# Substitutions in a minibinder against a bacterial ABC transporter ATP-binding protein

Target, the ATP-binding protein of a bacterial ABC transporter: MITPEKNPSPTEEAVVLKNVSKRFHSAGREVNALDSLSARVKPGTVTGFVGPDGGGKTTLFRMMAGLLPASEGSLMVAGNDLRRAAARARDRIGYMAQRFSLYANLSVFENLRFFSSAYGLKGQRQRKRIAWALKAFELKAYAEAKSGDLPLGFKQRLSLATALMHEPEILFLDEPTSGVDPLARREFWNRINGLAQGGVTVLVTTHFMEEAEYCDRLVIMAEGEILEEGTPDDIKARHRSDSQSEPSMEDAFIALIREREGRA

Starting binder: DDKLVKKIKKIVKEVGGDPAELFKRLIKILKKNPDDRDQIRKMLEELEKIFKNNNDDIEDKIFFILFVVLRIFR

Predicted starting complex, target first:
């Protein structure tokens, strides 16, 4: 039995999804982007939402960031029901979109200053947080460089640093390593895990199954549904077979997809 | 003071996640309602250029900008 650590005030879970559905109407057609998703995310962990592109991960993250309303169900983020208190939830979260979305024509320093101001920082706190970001993300040498000219791995560092300026409790990272070389990807994941060790709750999407091993827990998604959740080891163990006694995360995901298709 | 915020929130709800329509409505509102949020207007003008050039990453940028707008206009 895990007891509450202390101050068991508003949030025991960082995120709670209850029967969340999302439908879009486009070109006279209805598309079911999410179909009755339920999940819980514990504070201070890295939770990976893993699955193929188009499986609903980005839609879900936009909803958890309070940018898209659910068609059905409820979302609680940082103890705030997004139907009623989305602004309070957004005050407590950092958001990093998959595509580089900062000002490409501004310098690293200028982007940090602009977005920290937008997130409510000013004065000495703002100056200290900018200095922290430049040091912690090894961006000092690039402070006056045009952000659009940065190598992709450094663009991702800047995006992550920017999302952290206001010291959020919860961080949503949508495909943060897509297109990044293997060494820079490993370094980025080390930073993500370091944030969680420091108490930040991190939710991350990826379609790269090998990245699932960096997460504390996984939510496997496909076609707008949750297929399975658990630790990487638990999921792999559930998919052991005579032909694969030690399946990889990719092996487990393939097995899940085949099980879904074979249930006809 | 919170009229713009209410309008933006209403549009997000009505549009239902169609990024092109969301973008068009946000631009129209901000162009008709000049205020001290000039940086957001400039940001959306940059997105308008990208949208016209048929850029594949326009949707992510629109939703990121929406996050920033909703943080500013609390």
């Amino acid at each position: 039995m895990i007891t509450p650590e202390k101050n068991p005030s508003p949030t025991e879970e960082a995120v709670v999804l209850k029967n969340v559905s999302k439908r879009f109407h486009s070109a006279g057609r209805e598309v079911n982007a999410l179909d009755s998703l339920s999940a819980r995310v514990k504070p201070g962990t890295v939770t990976g939402f893993v699955g193929p592109d188009g499986g609903g991960k980005t839609t879900l993250f936009r909803m958890m960031a309070g940018l898209l309303p659910a068609s059905e169900g409820s979302l609680m983020v940082a103890g705030n029901d997004l139907r009623r208190a989305a602004a309070r939830a957004r005050d407590r979260i950092g958001y990093m979109a998959q595509r580089f979305s900062l000002y490409a024509n501004l310098s690293v320093f200028e982007n940090l200053r602009f977005f920290s101001s937008a997130y409510g920082l000013k004065g000495q706190r703002q100056r200290k947080r900018i200095a922290w970001a430049l040091k912690a993300f090894e961006l000092k040498a690039y402070a006056e460089a045009k952000s659009g000219d940065l190598p992709l791995g450094f663009k991702q560092r800047l995006s992550l640093a920017t999302a952290l300026m206001h010291e959020p409790e919860i961080l949503f990272l949508d495909e943060p390593t897509s297109g990044v070389d293997p060494l820079a990807r490993r370094e980025f994941w080390n930073r993500i895990n370091g944030l969680a060790q420091g108490g930040v709750t991190v939710l991350v999407t990826t379609h790269f199954m090998e990245e699932a091993e960096y997460c504390d827990r996984l939510v496997i998604m496909a076609e707008g549904e949750i297929l399975e959740e658990g630790t990487p080891d638990d999921i792999k163990a559930r998919h052991r077979s005579d032909s694969q006694s030690e399946p990889s995360m990719e092996d487990a995901f393939i097995a899940l997809i085949r099980e879904r298709e074979g249930r006809a | 003071d919170d009229k713009l915020v209410k309008k933006i929130k209403k549009i997000v709800k009505e549009v239902g996640g169609d990024p092109a329509e969301l973008f068009k409505r946000l631009i129209k509102i901000l162009k008709k309602n000049p205020d001290d949020r000039d940086q957001i207007r400039k940001m959306l003008e940059e997105l308008e250029k990208i949208f016209k050039n048929n850029n594949d990453d326009i949707e992510d940028k629109i939703f990121f900008i929406l996050f920033v707008v909703l943080r500013i206009f609390r």

All structures here were modeled, and the effects on binding are estimates that no experiment has tested.

## 1. Binder positions 72 and 74

This step put valine in place of Ile72, which rested against the target's Ala118, and phenylalanine in place of Arg74, which formed a salt bridge with the target's Asp91. The variant's predicted association was disfavored relative to the baseline, the best design so far and here the starting binder. Val72 still reached Ala118, but Phe74 only grazed the target, so the lost charge pair was a plausible cost.

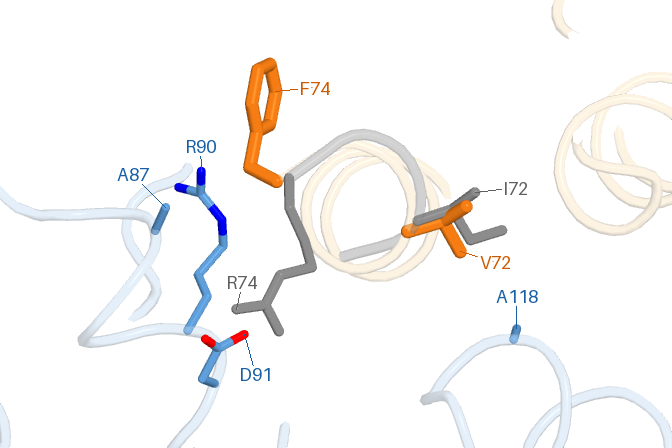
Phenylalanine in place of Arg74 and valine in place of Ile72 near the target's Arg90, Asp91 and Ala118, with old side chains gray, new ones orange and target residues blue. These views use one predicted model apiece and draw its polar contacts as dashes; the text goes by what most predictions agree on, which may be fewer bonds.

## 2. Binder positions 63 and 71

Isoleucine went in place of Phe63, which lay against the target's Arg62, Leu67 and Leu68, and glutamine in place of Arg71, which paired with the target's Asp91 and hydrogen-bonded to the backbone of its Arg90 and Tyr119. Together they greatly weakened predicted binding, and no reliable complex emerged. Losing a broad ring or a long, charged hydrogen-bond donor could each have been responsible.

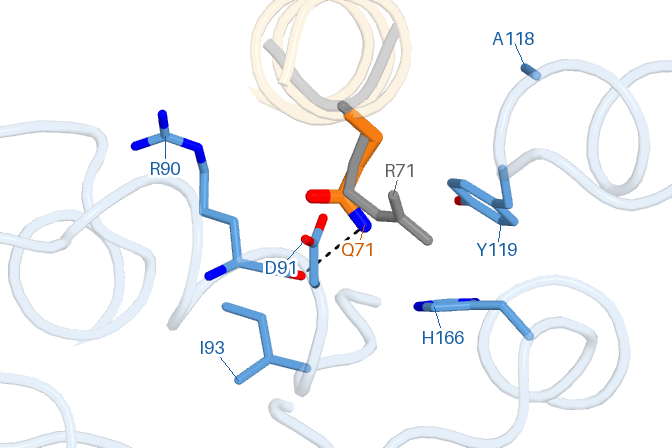
Glutamine in place of Arg71, with the target's Arg90, Asp91 and Tyr119.

## 3. Binder positions 57 and 70

The substitutions were asparagine in place of Asp57, beside the target's Arg99, and valine in place of Leu70, against the target's Arg90. The computed verdict was far worse, with the binder's placement uncertain. Asparagine gave up a complementary charge, while valine is shorter than leucine and less suited to a helix; either might have mattered.

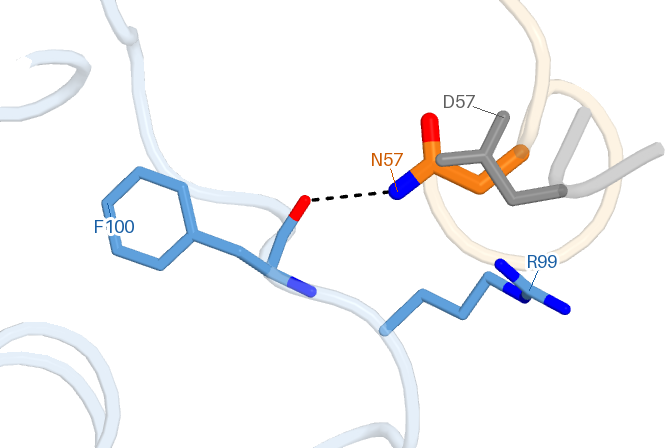
Asparagine in place of Asp57, with the target's Arg99 and Phe100.

## 4. Binder positions 9, 17, 60 and 63

Glutamate went in place of both Lys9 and Gly17, serine in place of Asp60, and tryptophan in place of Phe63. Lys9 had skimmed the target's Arg90, and Gly17 its Phe24 and Leu68. Asp60 had engaged the target's Arg62, Ala97 and Arg99 but sat near its like-charged Asp174, while Phe63 covered its Arg62, Leu67 and Leu68.

Next to the baseline, this variant was predicted to bind better, and all its substitutions were carried forward. Glu9 formed a salt bridge with Arg90. Glu17 formed one with Arg62, hydrogen-bonded to the target's Thr59 and leaned on Phe24 and Leu68. Ser60 kept contact with Arg99 without the charge conflict, and Trp63 covered the same patch as before. Better charge matching probably helped, though no single substitution could be credited.

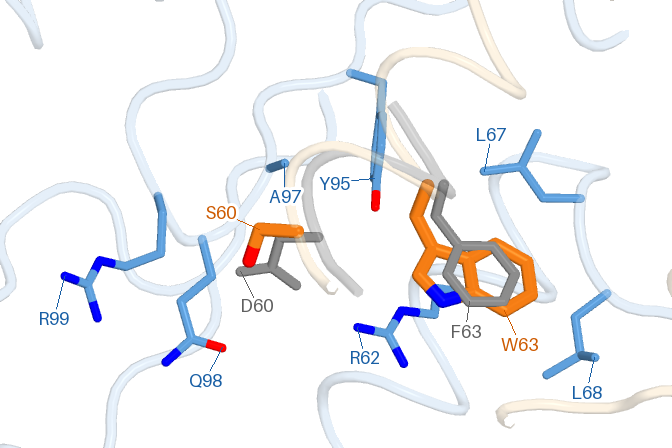
Serine in place of Asp60 and tryptophan in place of Phe63, with the target's Arg62, Leu67, Leu68 and Arg99.

## 5. Binder positions 12, 59 and 64

This step put alanine in place of Val12, aspartate in place of Glu59 and methionine in place of Phe64. On the target, these had met Leu68, Arg62 through a salt bridge, and Ser101, Leu102 and Phe115, respectively. Predicted affinity fell steeply, and the model found no dependable arrangement. Each new side chain was smaller, which may have loosened several contacts at once.

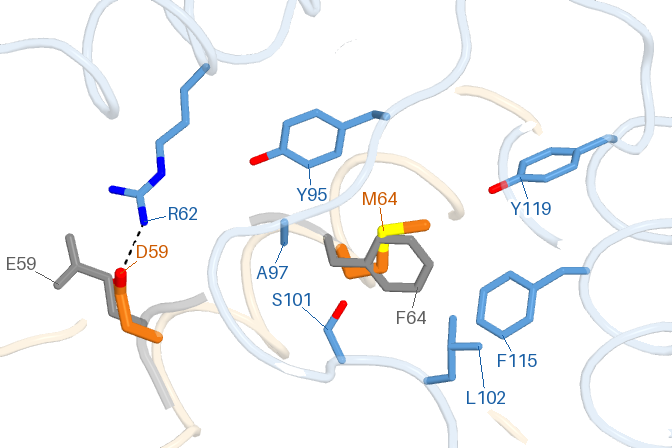
Methionine in place of Phe64 and aspartate in place of Glu59, with the target's Arg62, Ser101, Leu102 and Phe115.

## 6. Binder positions 17, 59, 60 and 64

Valine went in place of Glu17 and leucine in place of Glu59, both partners of the target's Arg62. Alanine went in place of Ser60, by the target's Arg99, and glutamate in place of Phe64, by its Leu102 and Phe115. The modeled association was strongly disfavored relative to the baseline, with no trustworthy binding mode. Stripping acids from around Arg62 and putting a charge among nonpolar residues were both likely liabilities.

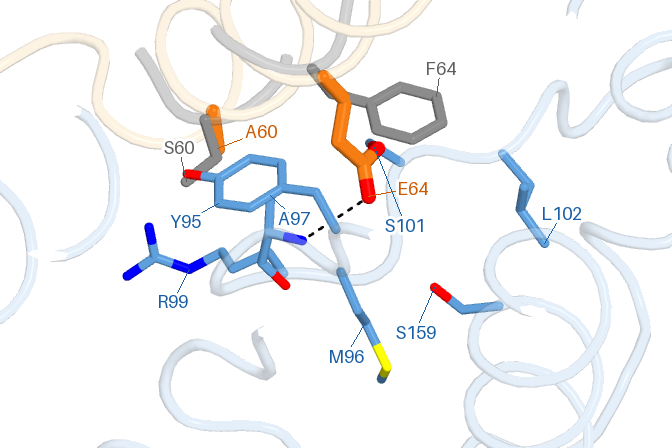
Glutamate in place of Phe64 and alanine in place of Ser60, with the target's Tyr95, Arg99 and Leu102.

## 7. Binder positions 17, 57 and 70

The substitutions were threonine in place of Glu17, asparagine in place of Asp57 and glutamate in place of Leu70. The old acids had paired with the target's Arg62 and Arg99, and the leucine had lain along its Arg90. The combination sharply weakened predicted binding and left the docking unresolved. As in step 3, Asp57 and Leu70 changed together, so their roles could not be separated.

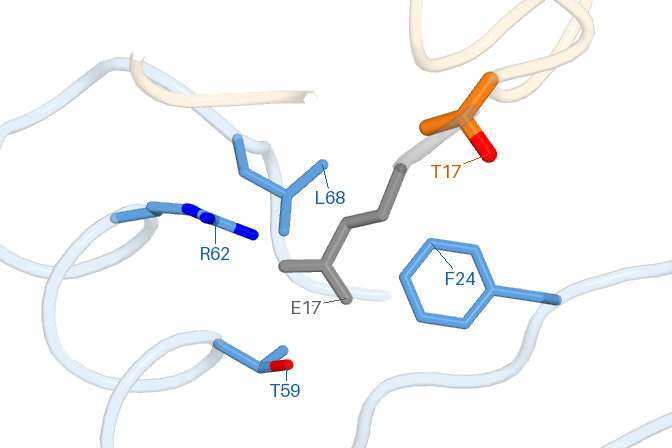
Threonine in place of Glu17, laid onto the earlier design's pose, with the target's Phe24, Thr59, Arg62 and Leu68.

## 8. Binder positions 17, 43, 46 and 64

This step put glycine in place of Glu17, leucine in place of Met43, glutamine in place of Glu46 and methionine in place of Phe64. Their target partners had included Arg62, Phe114, Tyr103 and Phe115, respectively. The prediction came out far worse. Gly17 merely brushed the target's Phe24, Leu43 made only faint contact, and Gln46 stayed on Tyr103. Met64 met the target's Tyr95 and Ser101 but missed Leu102 and Phe115, so thinner packing overall may have explained the drop.

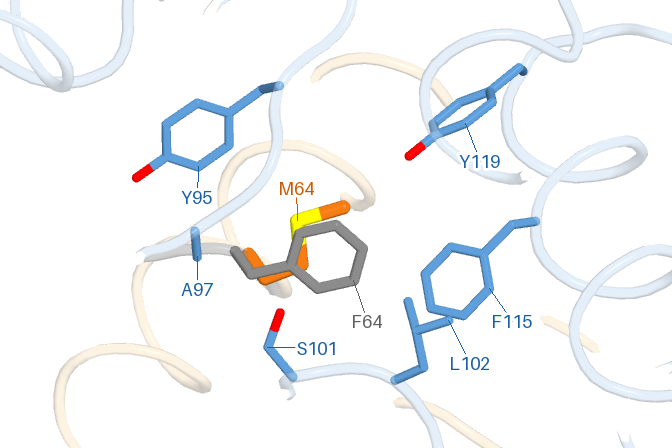
Methionine in place of Phe64, with the target's Tyr95, Ser101, Leu102 and Phe115.

## 9. Binder positions 59, 67 and 70

Asparagine went in place of Glu59, a partner of the target's Arg62, and tyrosine in place of Leu70, by its Arg90. Serine went in place of Phe67, which nestled among the target's Leu67, Arg90, Ile93, Tyr95 and Tyr119. Next to the baseline, the variant was expected to bind much worse, and its position could not be established. Serine probably left the largely nonpolar pocket unfilled, although the other substitutions may have contributed.

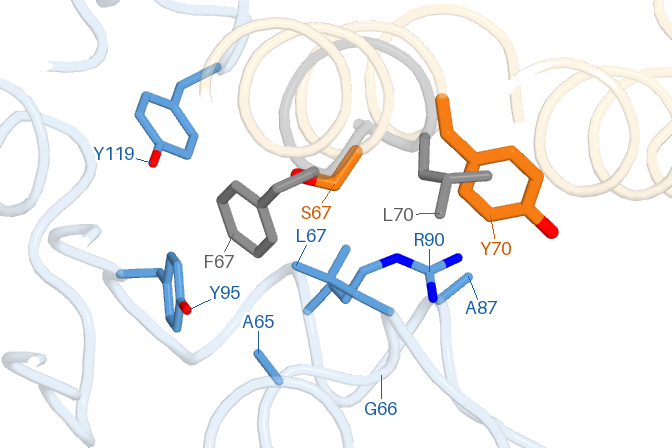
Serine in place of Phe67 and tyrosine in place of Leu70, with the target's Leu67, Arg90, Tyr95 and Tyr119.

## 10. Binder positions 17 and 42

The substitutions were aspartate in place of Glu17, which reached the target's Phe24, Thr59, Arg62 and Leu68, and glycine in place of Lys42, which touched its Phe114. Predicted affinity was roughly preserved, and the baseline stayed. Asp17 retained only Phe24, and Gly42 lost Phe114, while the binder's Met43 gained a backbone hydrogen bond to the target's Tyr103. Either that bond compensated or the lost contacts had mattered little.

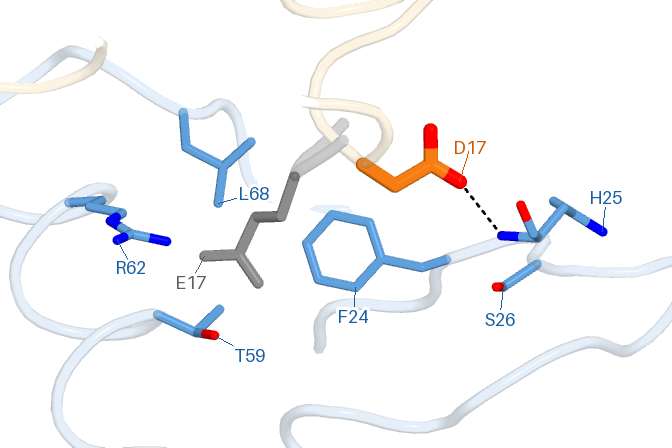
Aspartate in place of Glu17, with the target's Phe24, Thr59, Arg62 and Leu68.

## 11. Binder positions 9, 17, 63 and 67

Phenylalanine went in place of Glu9 and leucine in place of Glu17, which had paired with the target's Arg90 and Arg62. Isoleucine went in place of Trp63 and leucine in place of Phe67, both rings that touched the target's Leu67. The predicted association was heavily disfavored, and no convincing complex formed. Nonpolar character alone apparently could not replace the rings and charge pairs together.

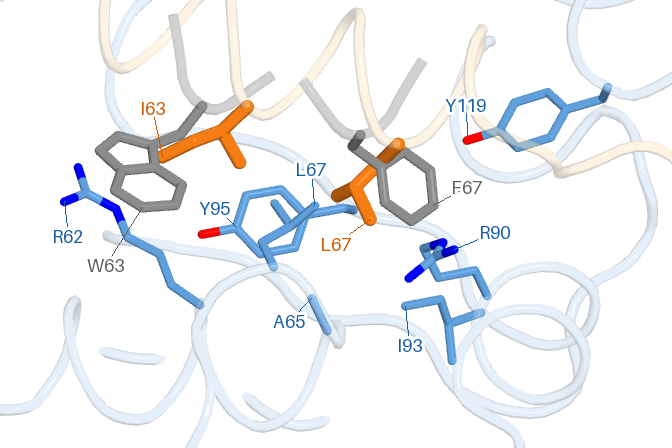
Leucine in place of Phe67 and isoleucine in place of Trp63, with the target's Arg62, Leu67, Ile93 and Tyr95.

## 12. Binder positions 23 and 38

This step put threonine in place of Phe23 and isoleucine in place of Asp38, neither of which had lasting contact with the target. The pair strengthened predicted binding and entered the baseline. Thr23 stayed out of contact, and Ile38 just skimmed the target's Phe114. Nearby, the binder's Lys42 gained a backbone hydrogen bond to the target's Tyr103, and Met43 settled against Tyr103 and Phe115. The benefit may have come indirectly, from how the binder's third helix sat.

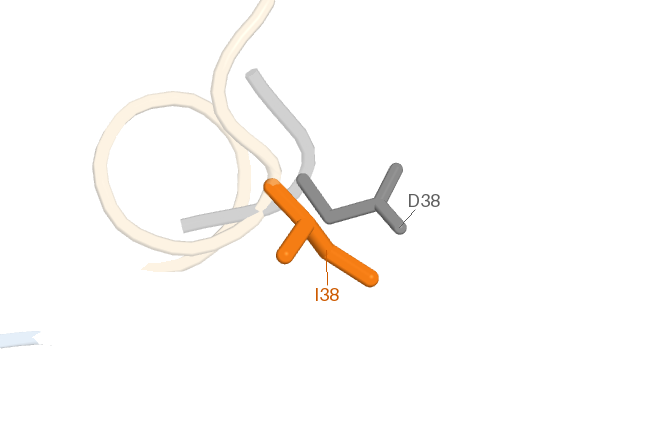
Isoleucine in place of Asp38, with no target residue close enough to be drawn.

## 13. Binder positions 21, 54 and 64

Lysine went in place of Glu21 and proline in place of Asn54, both without steady target contacts. Glutamine went in place of Phe64, which had lain against the target's Ser101, Leu102 and Phe115. The computed verdict was better, and the variant became the baseline.

Gln64 hydrogen-bonded to the backbone of the target's Tyr95 and Ala97 and touched its Phe100. The binder's Ser60 gained contact with the target's Gln98, while the new Lys42 bond and the contact between Met43 and Phe115 disappeared. A neutral amide can both donate and accept hydrogen bonds, which plausibly suited this stretch of backbone. Lys21 and Pro54 stayed off the interface but could have helped through the fold.

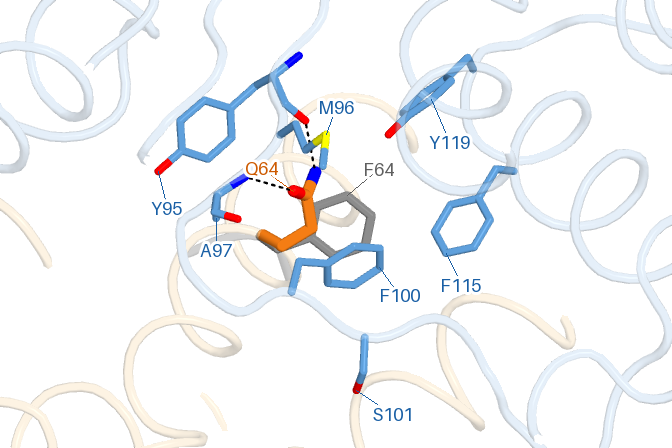
Glutamine in place of Phe64, with the target's Tyr95, Ala97, Phe100 and Phe115.

## 14. Binder positions 17, 39, 63 and 64

The substitutions were glycine in place of Glu17, glutamate in place of Gln39, phenylalanine in place of Trp63 and methionine in place of Gln64. Glu17 and Trp63 had met the target's Arg62 and Leu68. Gln39 had hydrogen-bonded to the backbone of the target's Phe114, and Gln64 to that of its Tyr95 and Ala97.

Next to the baseline, this variant was predicted to bind far worse. Glu39 and Met64 still touched the target but made none of those bonds, probably because neither side chain could act as a donor. Gly17 and Phe63 also covered less of the target, so the blame could not be assigned.

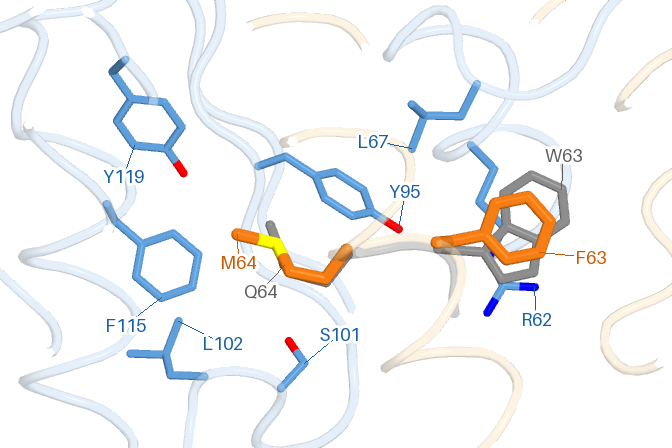
Methionine in place of Gln64 and phenylalanine in place of Trp63, with the target's Arg62, Leu67, Tyr95 and Phe115.

## 15. Binder positions 66, 67, 68 and 71

Phenylalanine went in place of both Leu66 and Val68, isoleucine in place of Phe67, and glutamate in place of Arg71. On the target, Leu66 had touched Leu67, Val68 had met Phe115 and Tyr119, Phe67 had filled the pocket by Ile93, and Arg71 had paired with Asp91. Modeled affinity dropped steeply, with no credible placement. Glutamate would have faced a like charge, and the reshaped helix face may no longer have fitted.

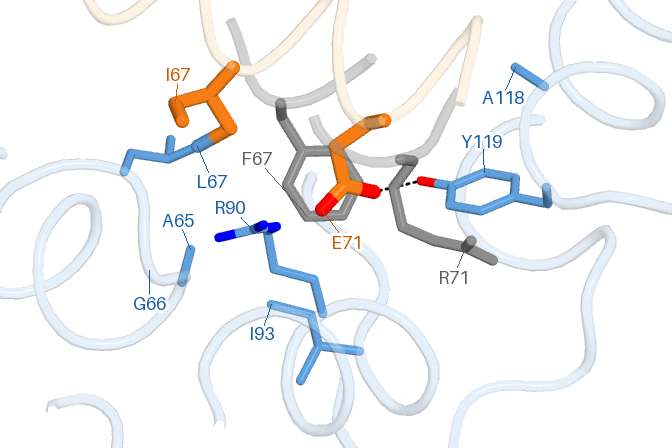
Glutamate in place of Arg71 and isoleucine in place of Phe67, with the target's Leu67, Arg90, Ile93 and Tyr119.

## 16. Binder positions 38 and 39

This step put asparagine in place of Ile38, which grazed the target's Phe114, and glycine in place of Gln39, which bonded to that residue's backbone and touched the target's Ala118. The predicted association was strongly disfavored relative to the baseline. Asn38 had no stable contact, and Gly39 hardly reached Phe114. The lost hydrogen bond and packing were likely causes, and glycine may also have destabilized the helix.

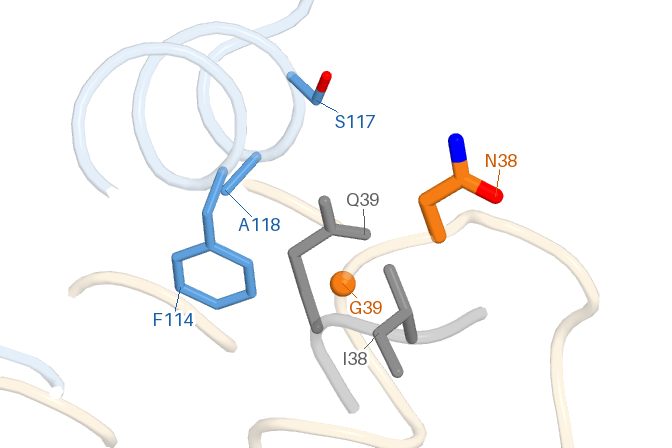
Glycine in place of Gln39 and asparagine in place of Ile38, with the target's Phe114, Ser117 and Ala118.

## 17. Binder positions 9, 39 and 68

Leucine went in place of Glu9, valine in place of Gln39 and tryptophan in place of Val68. These had engaged the target's Arg90, its Phe114 backbone, and its Phe115 and Tyr119, respectively. The substitutions weakened predicted binding. Trp68 added contact with the target's Phe100, but Leu9 lost the salt bridge, and Val39 rested on the target's Ser117 and Ala118 without a hydrogen bond. Extra bulk seemingly did not repay the polar losses.

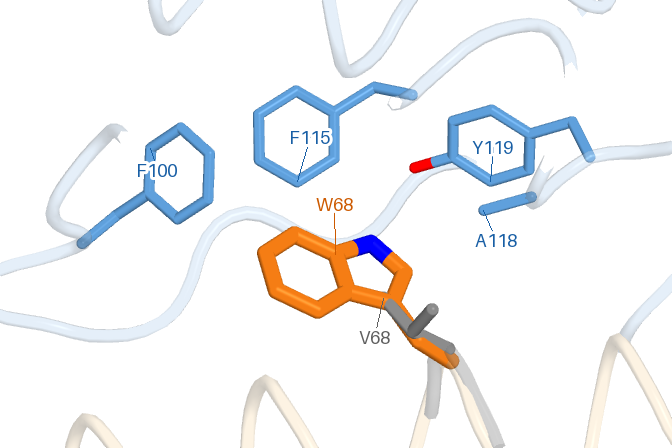
Tryptophan in place of Val68, with the target's Phe100, Phe115 and Tyr119.

## 18. Binder positions 13, 16 and 56

The substitutions were glutamate in place of Lys13, against the target's Pro69; alanine in place of Gly16, lightly touching its Phe24 and Leu68; and lysine in place of Asp56, off the interface. The prediction showed no real difference, and the baseline stayed. The new residues kept the old contacts, but the binder's Glu17 let go of the target's Thr59 and Arg62. As in step 10, those interactions looked dispensable.

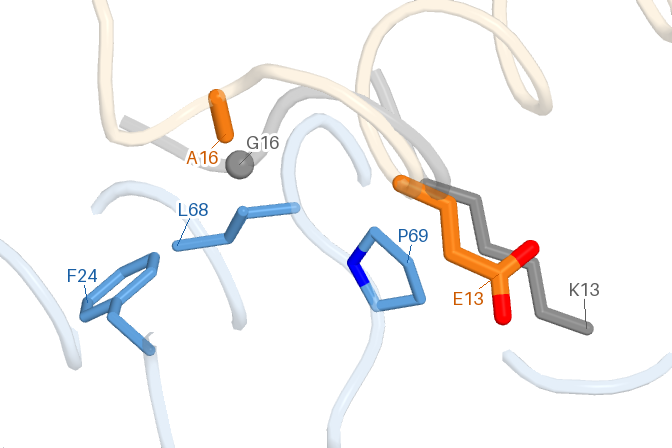
Glutamate in place of Lys13 and alanine in place of Gly16, with the target's Phe24, Leu68 and Pro69.

## The final design and the target's preferences

The best design came from step 13 and included the substitutions of steps 4 and 12. It was predicted to bind far better than the starting binder, with a confidently modeled interface.

Final binder: DDKLVKKIEKIVKEVGEDPAKLTKRLIKILKKNPDDRIQIRKMLEELEKIFKNPNDDIESKIWQILFVVLRIFR

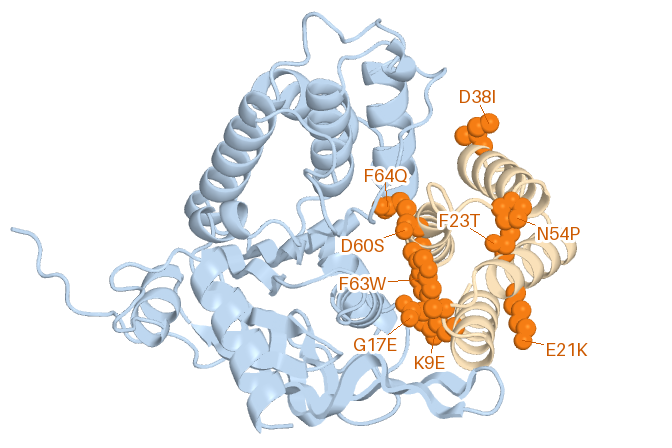
The whole final complex, with the target pale blue, the binder pale orange and side chains that differ from the start as orange spheres.

Because substitutions always came in groups, each preference remained an inference. The predictions favored an interface carried by the binder's fourth helix. It needed an aromatic ring at position 63 over the target's Arg62, Leu67 and Leu68, and phenylalanine at 67 in the pocket by the target's Ile93, Tyr95 and Tyr119, with aliphatic side chains at 66, 68, 70 and 72. At binder position 64, phenylalanine was workable, but the best design used glutamine to bond to the target's backbone. Glutamine at binder position 39 did likewise at the target's Phe114, supported by Met43.

The predictions also favored matched charges around that core: arginines at binder positions 71 and 74 for the target's Asp91, glutamate at 9 for its Arg90, and aspartate at 57 for its Arg99. Small, neutral serine suited binder position 60, near the target's Asp174. Glutamate at 17 belonged to the best design, though aspartate was tolerated.

The predictions disfavored variants that removed the rings at binder positions 63 or 67, put methionine or glutamate at 64, or replaced Gln39, Asp57, Glu59, Leu70, Arg71 or Arg74.